The target is a DUF6869 domain-containing protein from Pseudomonadota.

Target sequence: MESLSPSEIAEKWIQAWSGTEPPAVGAGVGASRLDWELPRENQELCLESIINVLARIDGSSLNRLLSVLAAGSLEDLLAVNGYVVVEQVEVLARRSLELRLLLNGVWDRTIKPDVLSKLAKYRNQRW

Starting minibinder: SLFEEGLEVARQVPKEERKEKLIEIAKTLRAYAVAQGDEEEAEKFQDFLENGVDPELAKEEAAQ

The predicted pose of the binder on its target:
Amino acid sequence: MESLSPSEIAEKWIQAWSGTEPPAVGAGVGASRLDWELPRENQELCLESIINVLARIDGSSLNRLLSVLAAGSLEDLLAVNGYVVVEQVEVLARRSLELRLLLNGVWDRTIKPDVLSKLAKYRNQRW
Amino acid sequence: SLFEEGLEVARQVPKEERKEKLIEIAKTLRAYAVAQGDEEEAEKFQDFLENGVDPELAKEEAAQ
């Protein structure tokens, strides 16, 4: 099995979502892994890949890629593996305005209340 | 439509994996709708994801 680094995953994800249409699931681009597989099957790589996306795009203000990343990969990660990752997400949010911006775009519906409560102080400006 | 393109992708996977593939596709399209500011479309896909596969979508997938 090929093993992609968080950096390579982030680059492929950015390429896939920078087009005029969303990537079709299963269309052969490795970036789809961040959208589906990683939040469910490899939460550490998922979070690292999200951080690597933030390092490569303009994360200082809202944009299309941030919207996709928040509503897709980060939200799924918190919904499926929130208890596993929430403490690491808190640590990162203390030092990253970009991650805080991203967290404010996550919808609450499928995320456990306990996870939401732990992240609440970083989510005061929801968009 | 992008959803119809997704249905075609779902038909390419083994039958036992098609429901999971449809869920994956719906999540991708929800994220796209959010990025476009289309909250109504995003809520449509969120409702699908929360309530499982729409019977009409499952019927369409099975029909191939």
């Amino acid at each position: 099995m090929e093993s992609l680094s968080p950096s390579e995953i982030a680059e492929k994800w950015i390429q896939a979502w920078s087009g005029t249409e969303p990537p079709a699931v299963g269309a052969g681009v490795g970036a789809s892994r961040l959208d589906w597989e990683l939040p469910r099957e490899n939460q550490e790589l998922c979070l690292e890949s999200i951080i690597n996306v933030l390092a490569r795009i303009d994360g200082s203000s809202l944009n299309r890629l941030l919207s996709v990343l928040a509503a897709g990969s980060l939200e799924d990660l918190l919904a499926v593996n929130g208890y596993v990752v929430v403490e690491q997400v808190e640590v990162l949010a203390r030092r990253s305005l970009e991650l805080r911006l991203l967290l404010n775009g996550v919808w609450d519906r499928t995320i456990k209340p306990d996870v939401l409560s732990k992240l609440a102080k970083y989510r005061n400006q929801r968009w | 439509s992008l959803f119809e393109e997704g249905l075609e992708v779902a038909r390419q996977v083994p039958k036992e994996e098609r429901k999971e593939k449809l869920i994956e596709i719906a999540k991708t399209l929800r994220a796209y709708a959010v990025a476009q500011g289309d909250e109504e479309e995003a809520e449509k896909f969120q409702d699908f994801l929360e309530n499982g596969v729409d019977p009409e979508l499952a019927k369409e997938e099975a029909a191939q």

All structures and binding effects described here come from computation, and none has been measured.

Round 1 puts E20Y/E24V/R30L into the starting binder, our template, and the predicted effect is negative. Both glutamates, on helix 2, lie against target W36, while binder R30 pairs with target E75, hydrogen-bonds to the A71 backbone and leans on W107. Leucine can make neither polar interaction, a plausible cost, but the variant has no reliable placement and the three mutations cannot be separated.

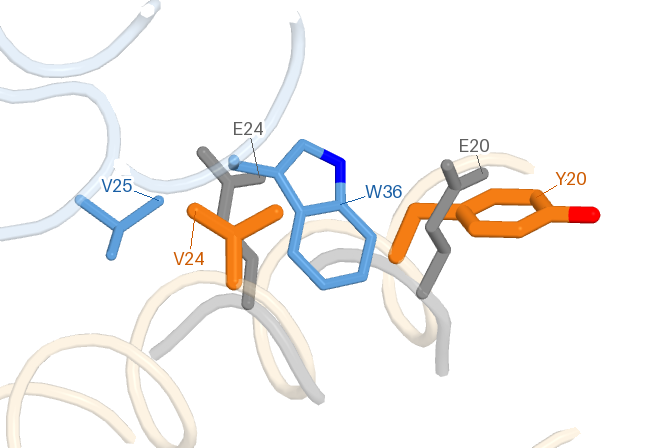
E20Y and E24V overlaid on the template's pose near target V25 and W36, with old side chains gray, new ones orange and target residues blue. Each close-up shows one of several predicted models, with close polar atoms joined by dashes; the discussion ignores those that don't recur across predictions.

With E20V/Y32S in round 2, the modelled interface deteriorates. Binder Y32 rests against target W17, E21 and P22 and hydrogen-bonds to the T20 backbone. Serine is probably too short to do either, and valine may lose hold of target W36, though the new arrangement is uncertain.

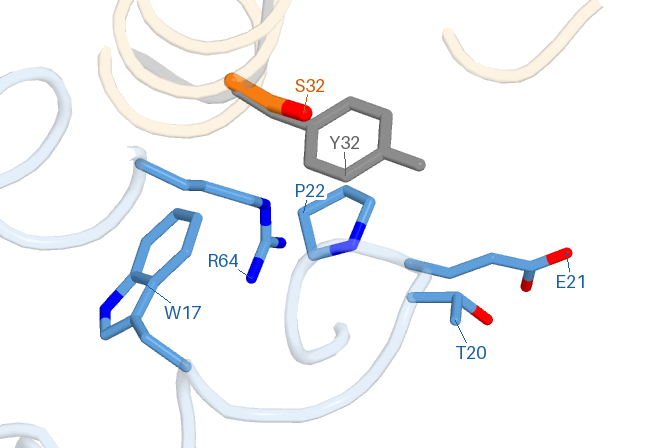
Y32S with target W17, T20, E21 and P22.

Round 3, L2R/I25M, is computed to be unfavorable. Binder L2 makes a nonpolar contact with target P22, whereas I25 has no consistent partner. A charged arginine may suit the proline ring less well, but the complex is too poorly defined to tell.

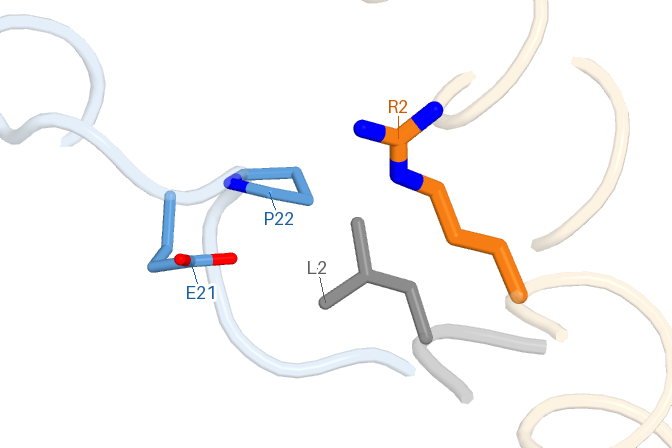
L2R beside target E21 and P22.

Round 4 tries Q46E alone, and the modelled interaction gets weaker. Binder Q46, on helix 3, lies against target R109, so an acid might seem welcome. However, binder E43 and D47 already pair with that arginine, and another carboxylate may repel them. No dependable structure emerges to check this.

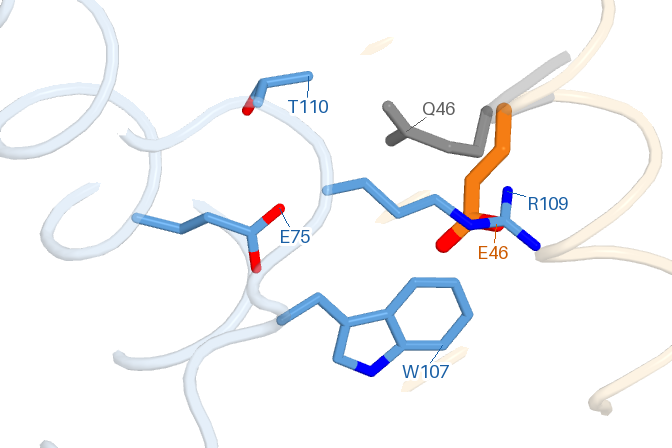
Q46E superposed on the template's pose, with target W107, R109 and T110.

The predicted effect of L2F/R30I/A35Q in round 5 is negative. Isoleucine cannot keep binder R30's salt bridge to target E75, while larger side chains arrive beside target P22 and where binder A35 grazes target R64, S67 and V68. With the variant's position unresolved, any of these could be responsible.

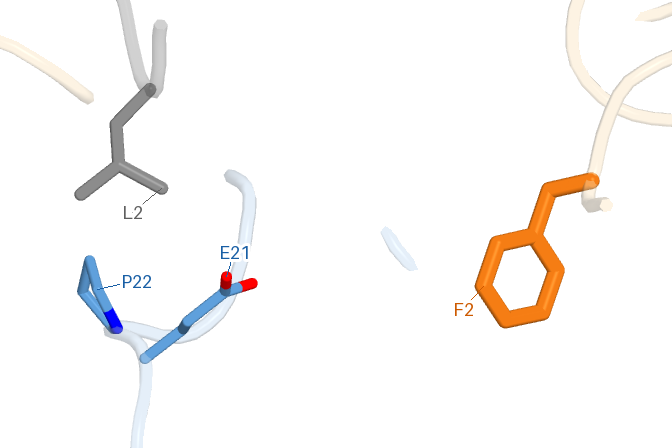
L2F overlaid on the template's pose beside target E21 and P22.

In round 6, E50Y is computed to be unfavorable. Binder E50 only brushes target R109 and T110, but charges attract at a distance, and tyrosine may forfeit that pull toward the arginine. Where the ring would settle is unclear.

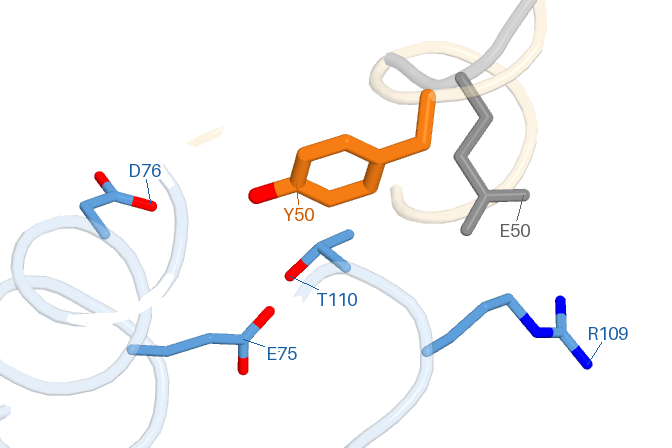
E50Y with target E75, D76, R109 and T110.

Round 7 brings E24V/K27E, and the modelled interface deteriorates. Both original residues touch target W36, and binder K27 also forms a salt bridge with target D76, despite lying near the positive R40. Reversing the charge could relieve one repulsion while creating another with D76, although the variant cannot be placed with confidence. The starting design remains the template.

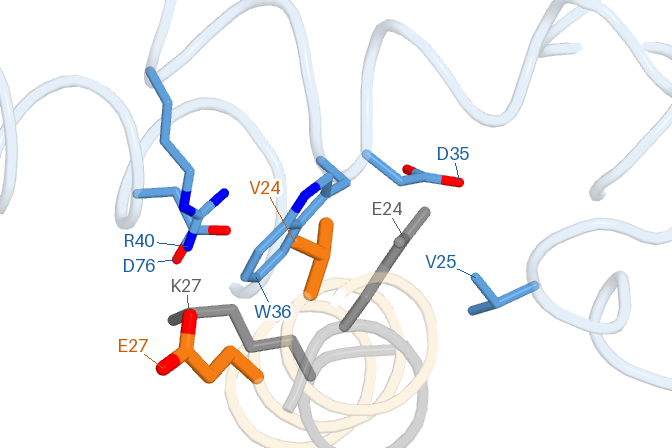
K27E and E24V laid onto the template's pose near target W36, R40 and D76.

Round 8 introduces A31M, and the modelled interaction gets much stronger. The alanine, on helix 2, only skims target W17, V68, A71 and G72; methionine makes firm contact with W17, D35, V68 and G72. Its flexible, nonpolar chain apparently fills a hollow that a methyl group leaves open. Binder T28 loosens from target W17, but binder E24, V34 and A35 gain contacts with target V29, V68 and W17, respectively. This becomes the template.

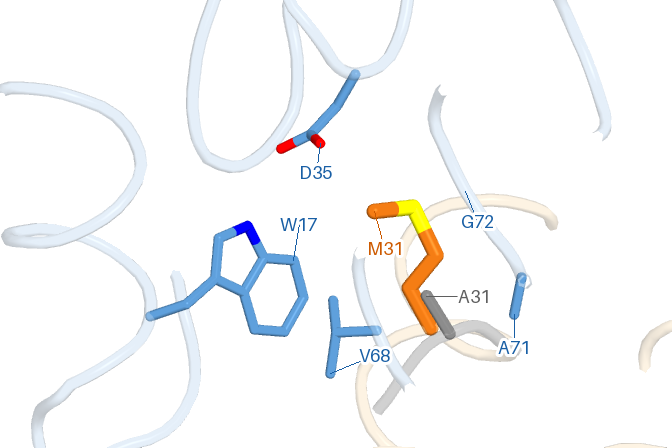
A31M among target W17, D35, V68, A71 and G72.

E8K, in round 9, is computed to be about neutral and is not kept. Neither side chain at this helix 1 position engages the target steadily, which probably explains why the charge matters so little.

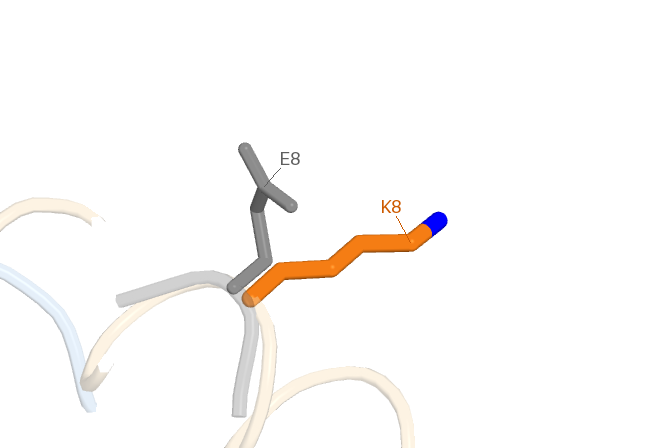
E8K, with no target residue close enough to draw.

For G6F/V9I/E24R in round 10, the predicted effect is negative. Binder positions 6 and 9 lose a glancing contact with target V25 and a firmer one with G26, and arginine at 24 keeps target W36 but loses V29. Binder L2 and E20 also let go of target P22 and W36. Extra bulk may disturb how helix 1 meets the target loop, but no mutation is isolated.

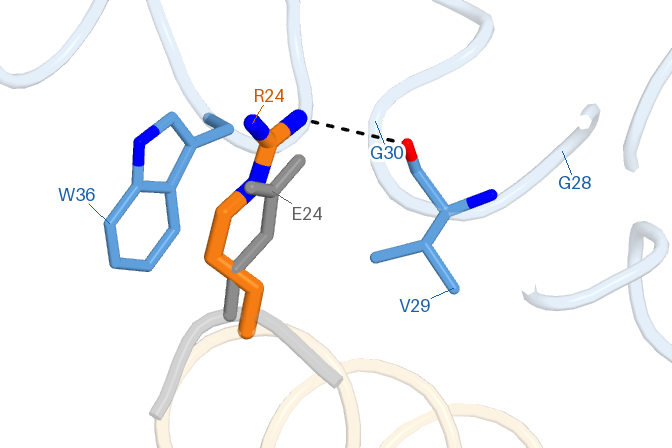
E24R near target V29, G30 and W36.

Round 11 combines I23E/T28Q/P55L, and the modelled interface improves. Binder position 23 stays against target W36, position 28 shifts its light contacts from target W17 and P23 toward V25, G26 and V29, and position 55 has no steady partner either way. The gains appear elsewhere: binder E20 hydrogen-bonds to target W36, K27 reaches target G72, and the A35 backbone hydrogen-bonds to target R64. Binder L2 loses target P22, and R30 its bond to target A71. A subtle reseating may be responsible, and all three mutations enter the template together.

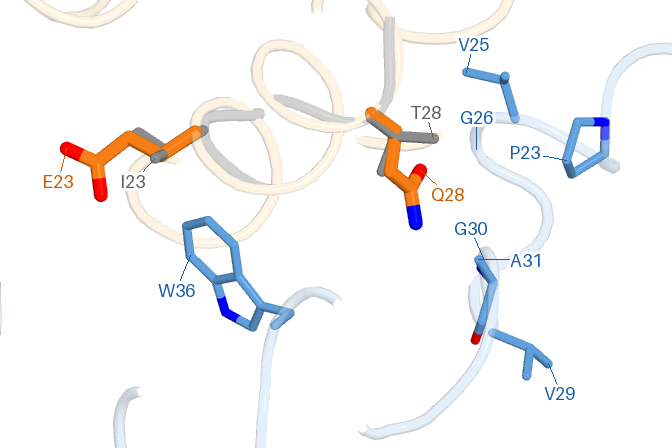
T28Q and I23E with target V25, G26, V29, G30 and W36.

The modelled interaction is essentially unchanged by E56F in round 12. Neither residue has a lasting target contact. Binder I25 picks up target V25, to no evident benefit, and the template stands.

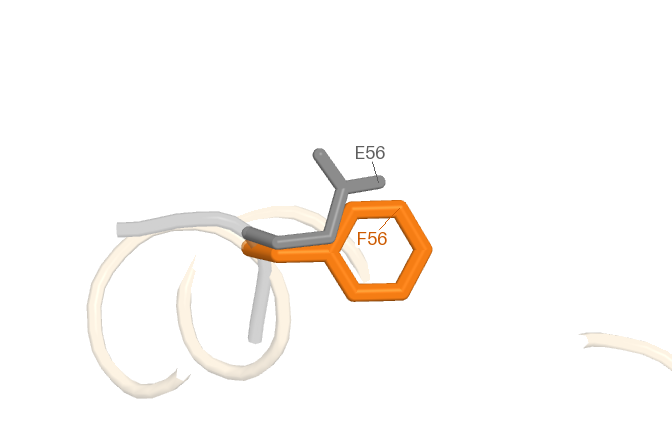
E56F, with no target residue within drawing range.

Round 13, A42L, is computed to be unfavorable. Leucine makes fuller contact with target W107 than alanine does, and binder L2, I25 and R30 gain interactions too. Farther along helix 3, however, Q46 and D47 lose target R109, salt bridge included, and E50 loses target T110. The larger side chain may lever this helix away from the target loop.

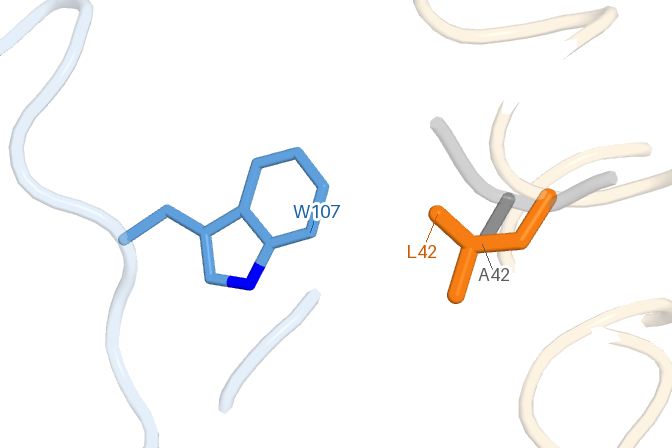
A42L beside target W107.

With E20T/K27E/A35L in round 14, the modelled interface deteriorates sharply. In the template, binder K27 now bridges target E75 and D76, bonds to the A71 backbone and touches W36 and G72. Glutamate gives up all of this and puts negative charge beside D76. Threonine at binder 20 loses the hydrogen bond to target W36, while leucine at 35 presses against target W17, R64 and V68. The binder shifts, and its R30 leaves target W107. Charge reversal is the likeliest culprit, consistent with round 7, but neither round tests it alone.

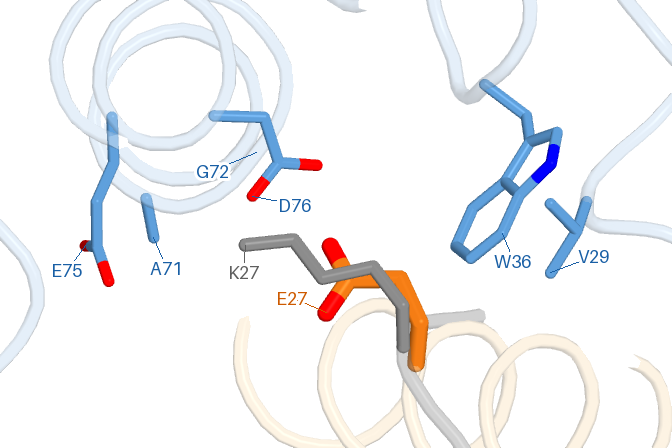
K27E with target W36, A71, G72, E75 and D76.

Round 15 tests V9T, and the predicted effect is negligible. Threonine preserves valine's shape and its contact with target G26, adding a hydrogen bond to the target V25 backbone. That bond may merely repay the cost of taking a hydroxyl out of water. The template keeps valine.

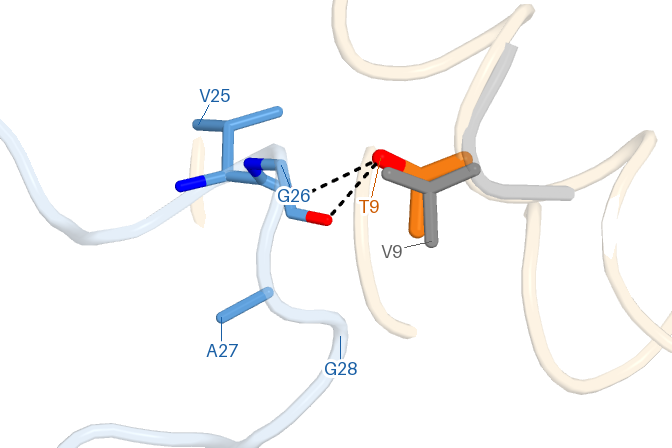
V9T alongside target V25, G26, A27 and G28.

In round 16, A10M/A26I makes the modelled interaction stronger. Neither position contacts the target consistently, before or after, and binder A35 loses its backbone hydrogen bond to target R64, so the contacts do not explain the gain. Larger nonpolar side chains might brace the binder's own helices. Both mutations are kept.

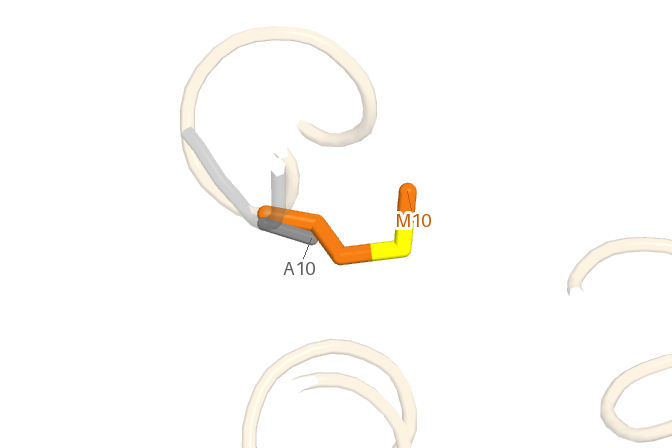
A10M, with no target residue near enough to show.

The best design overall is thus A10M/I23E/A26I/T28Q/A31M/P55L, computed to be far more favorable than the start, with a confidently predicted interface.

Final sequence: SLFEEGLEVMRQVPKEERKEKLEEIIKQLRMYAVAQGDEEEAEKFQDFLENGVDLELAKEEAAQ

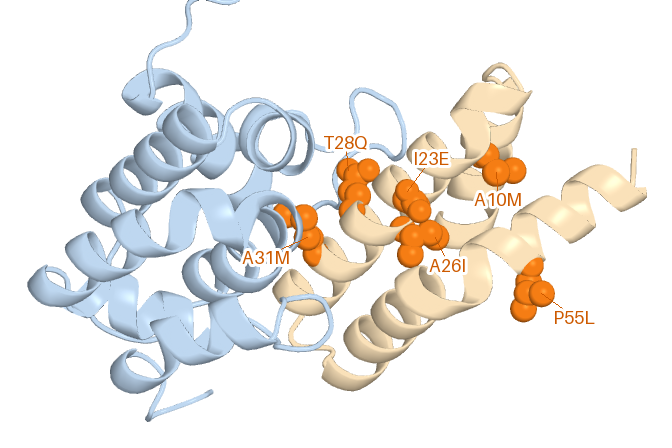
The final complex, with the target pale blue, the binder pale orange and side chains that differ from the start as orange spheres.

For this target, the predictions favor a binder anchored by helix 2. The clearest preference is methionine at binder 31, long and nonpolar enough to reach target W17, V68 and G72, with compact V34 and A35 nearby and aromatic Y32 against target P22. They appear to favor positive side chains at binder 27 and 30, facing the acidic patch of target E75 and D76. Binder glutamates 20, 23 and 24 surround target W36, and nonpolar L2 and I25 meet the target loop around V25. On helix 3, the preferred pattern is acids at 43, 47 and 50 around target R109, a neutral glutamine at 46 and a small residue at 42.

The single mutations argue against leucine at binder 42, glutamate at 46 and tyrosine at 50. Less directly, the combinations warn against making 27 acidic, replacing R30 with a nonpolar residue, shrinking Y32 or enlarging 6 and 9. An added contact is no guarantee of a predicted gain: the models favor filling open space while the existing charge pairs stay in place.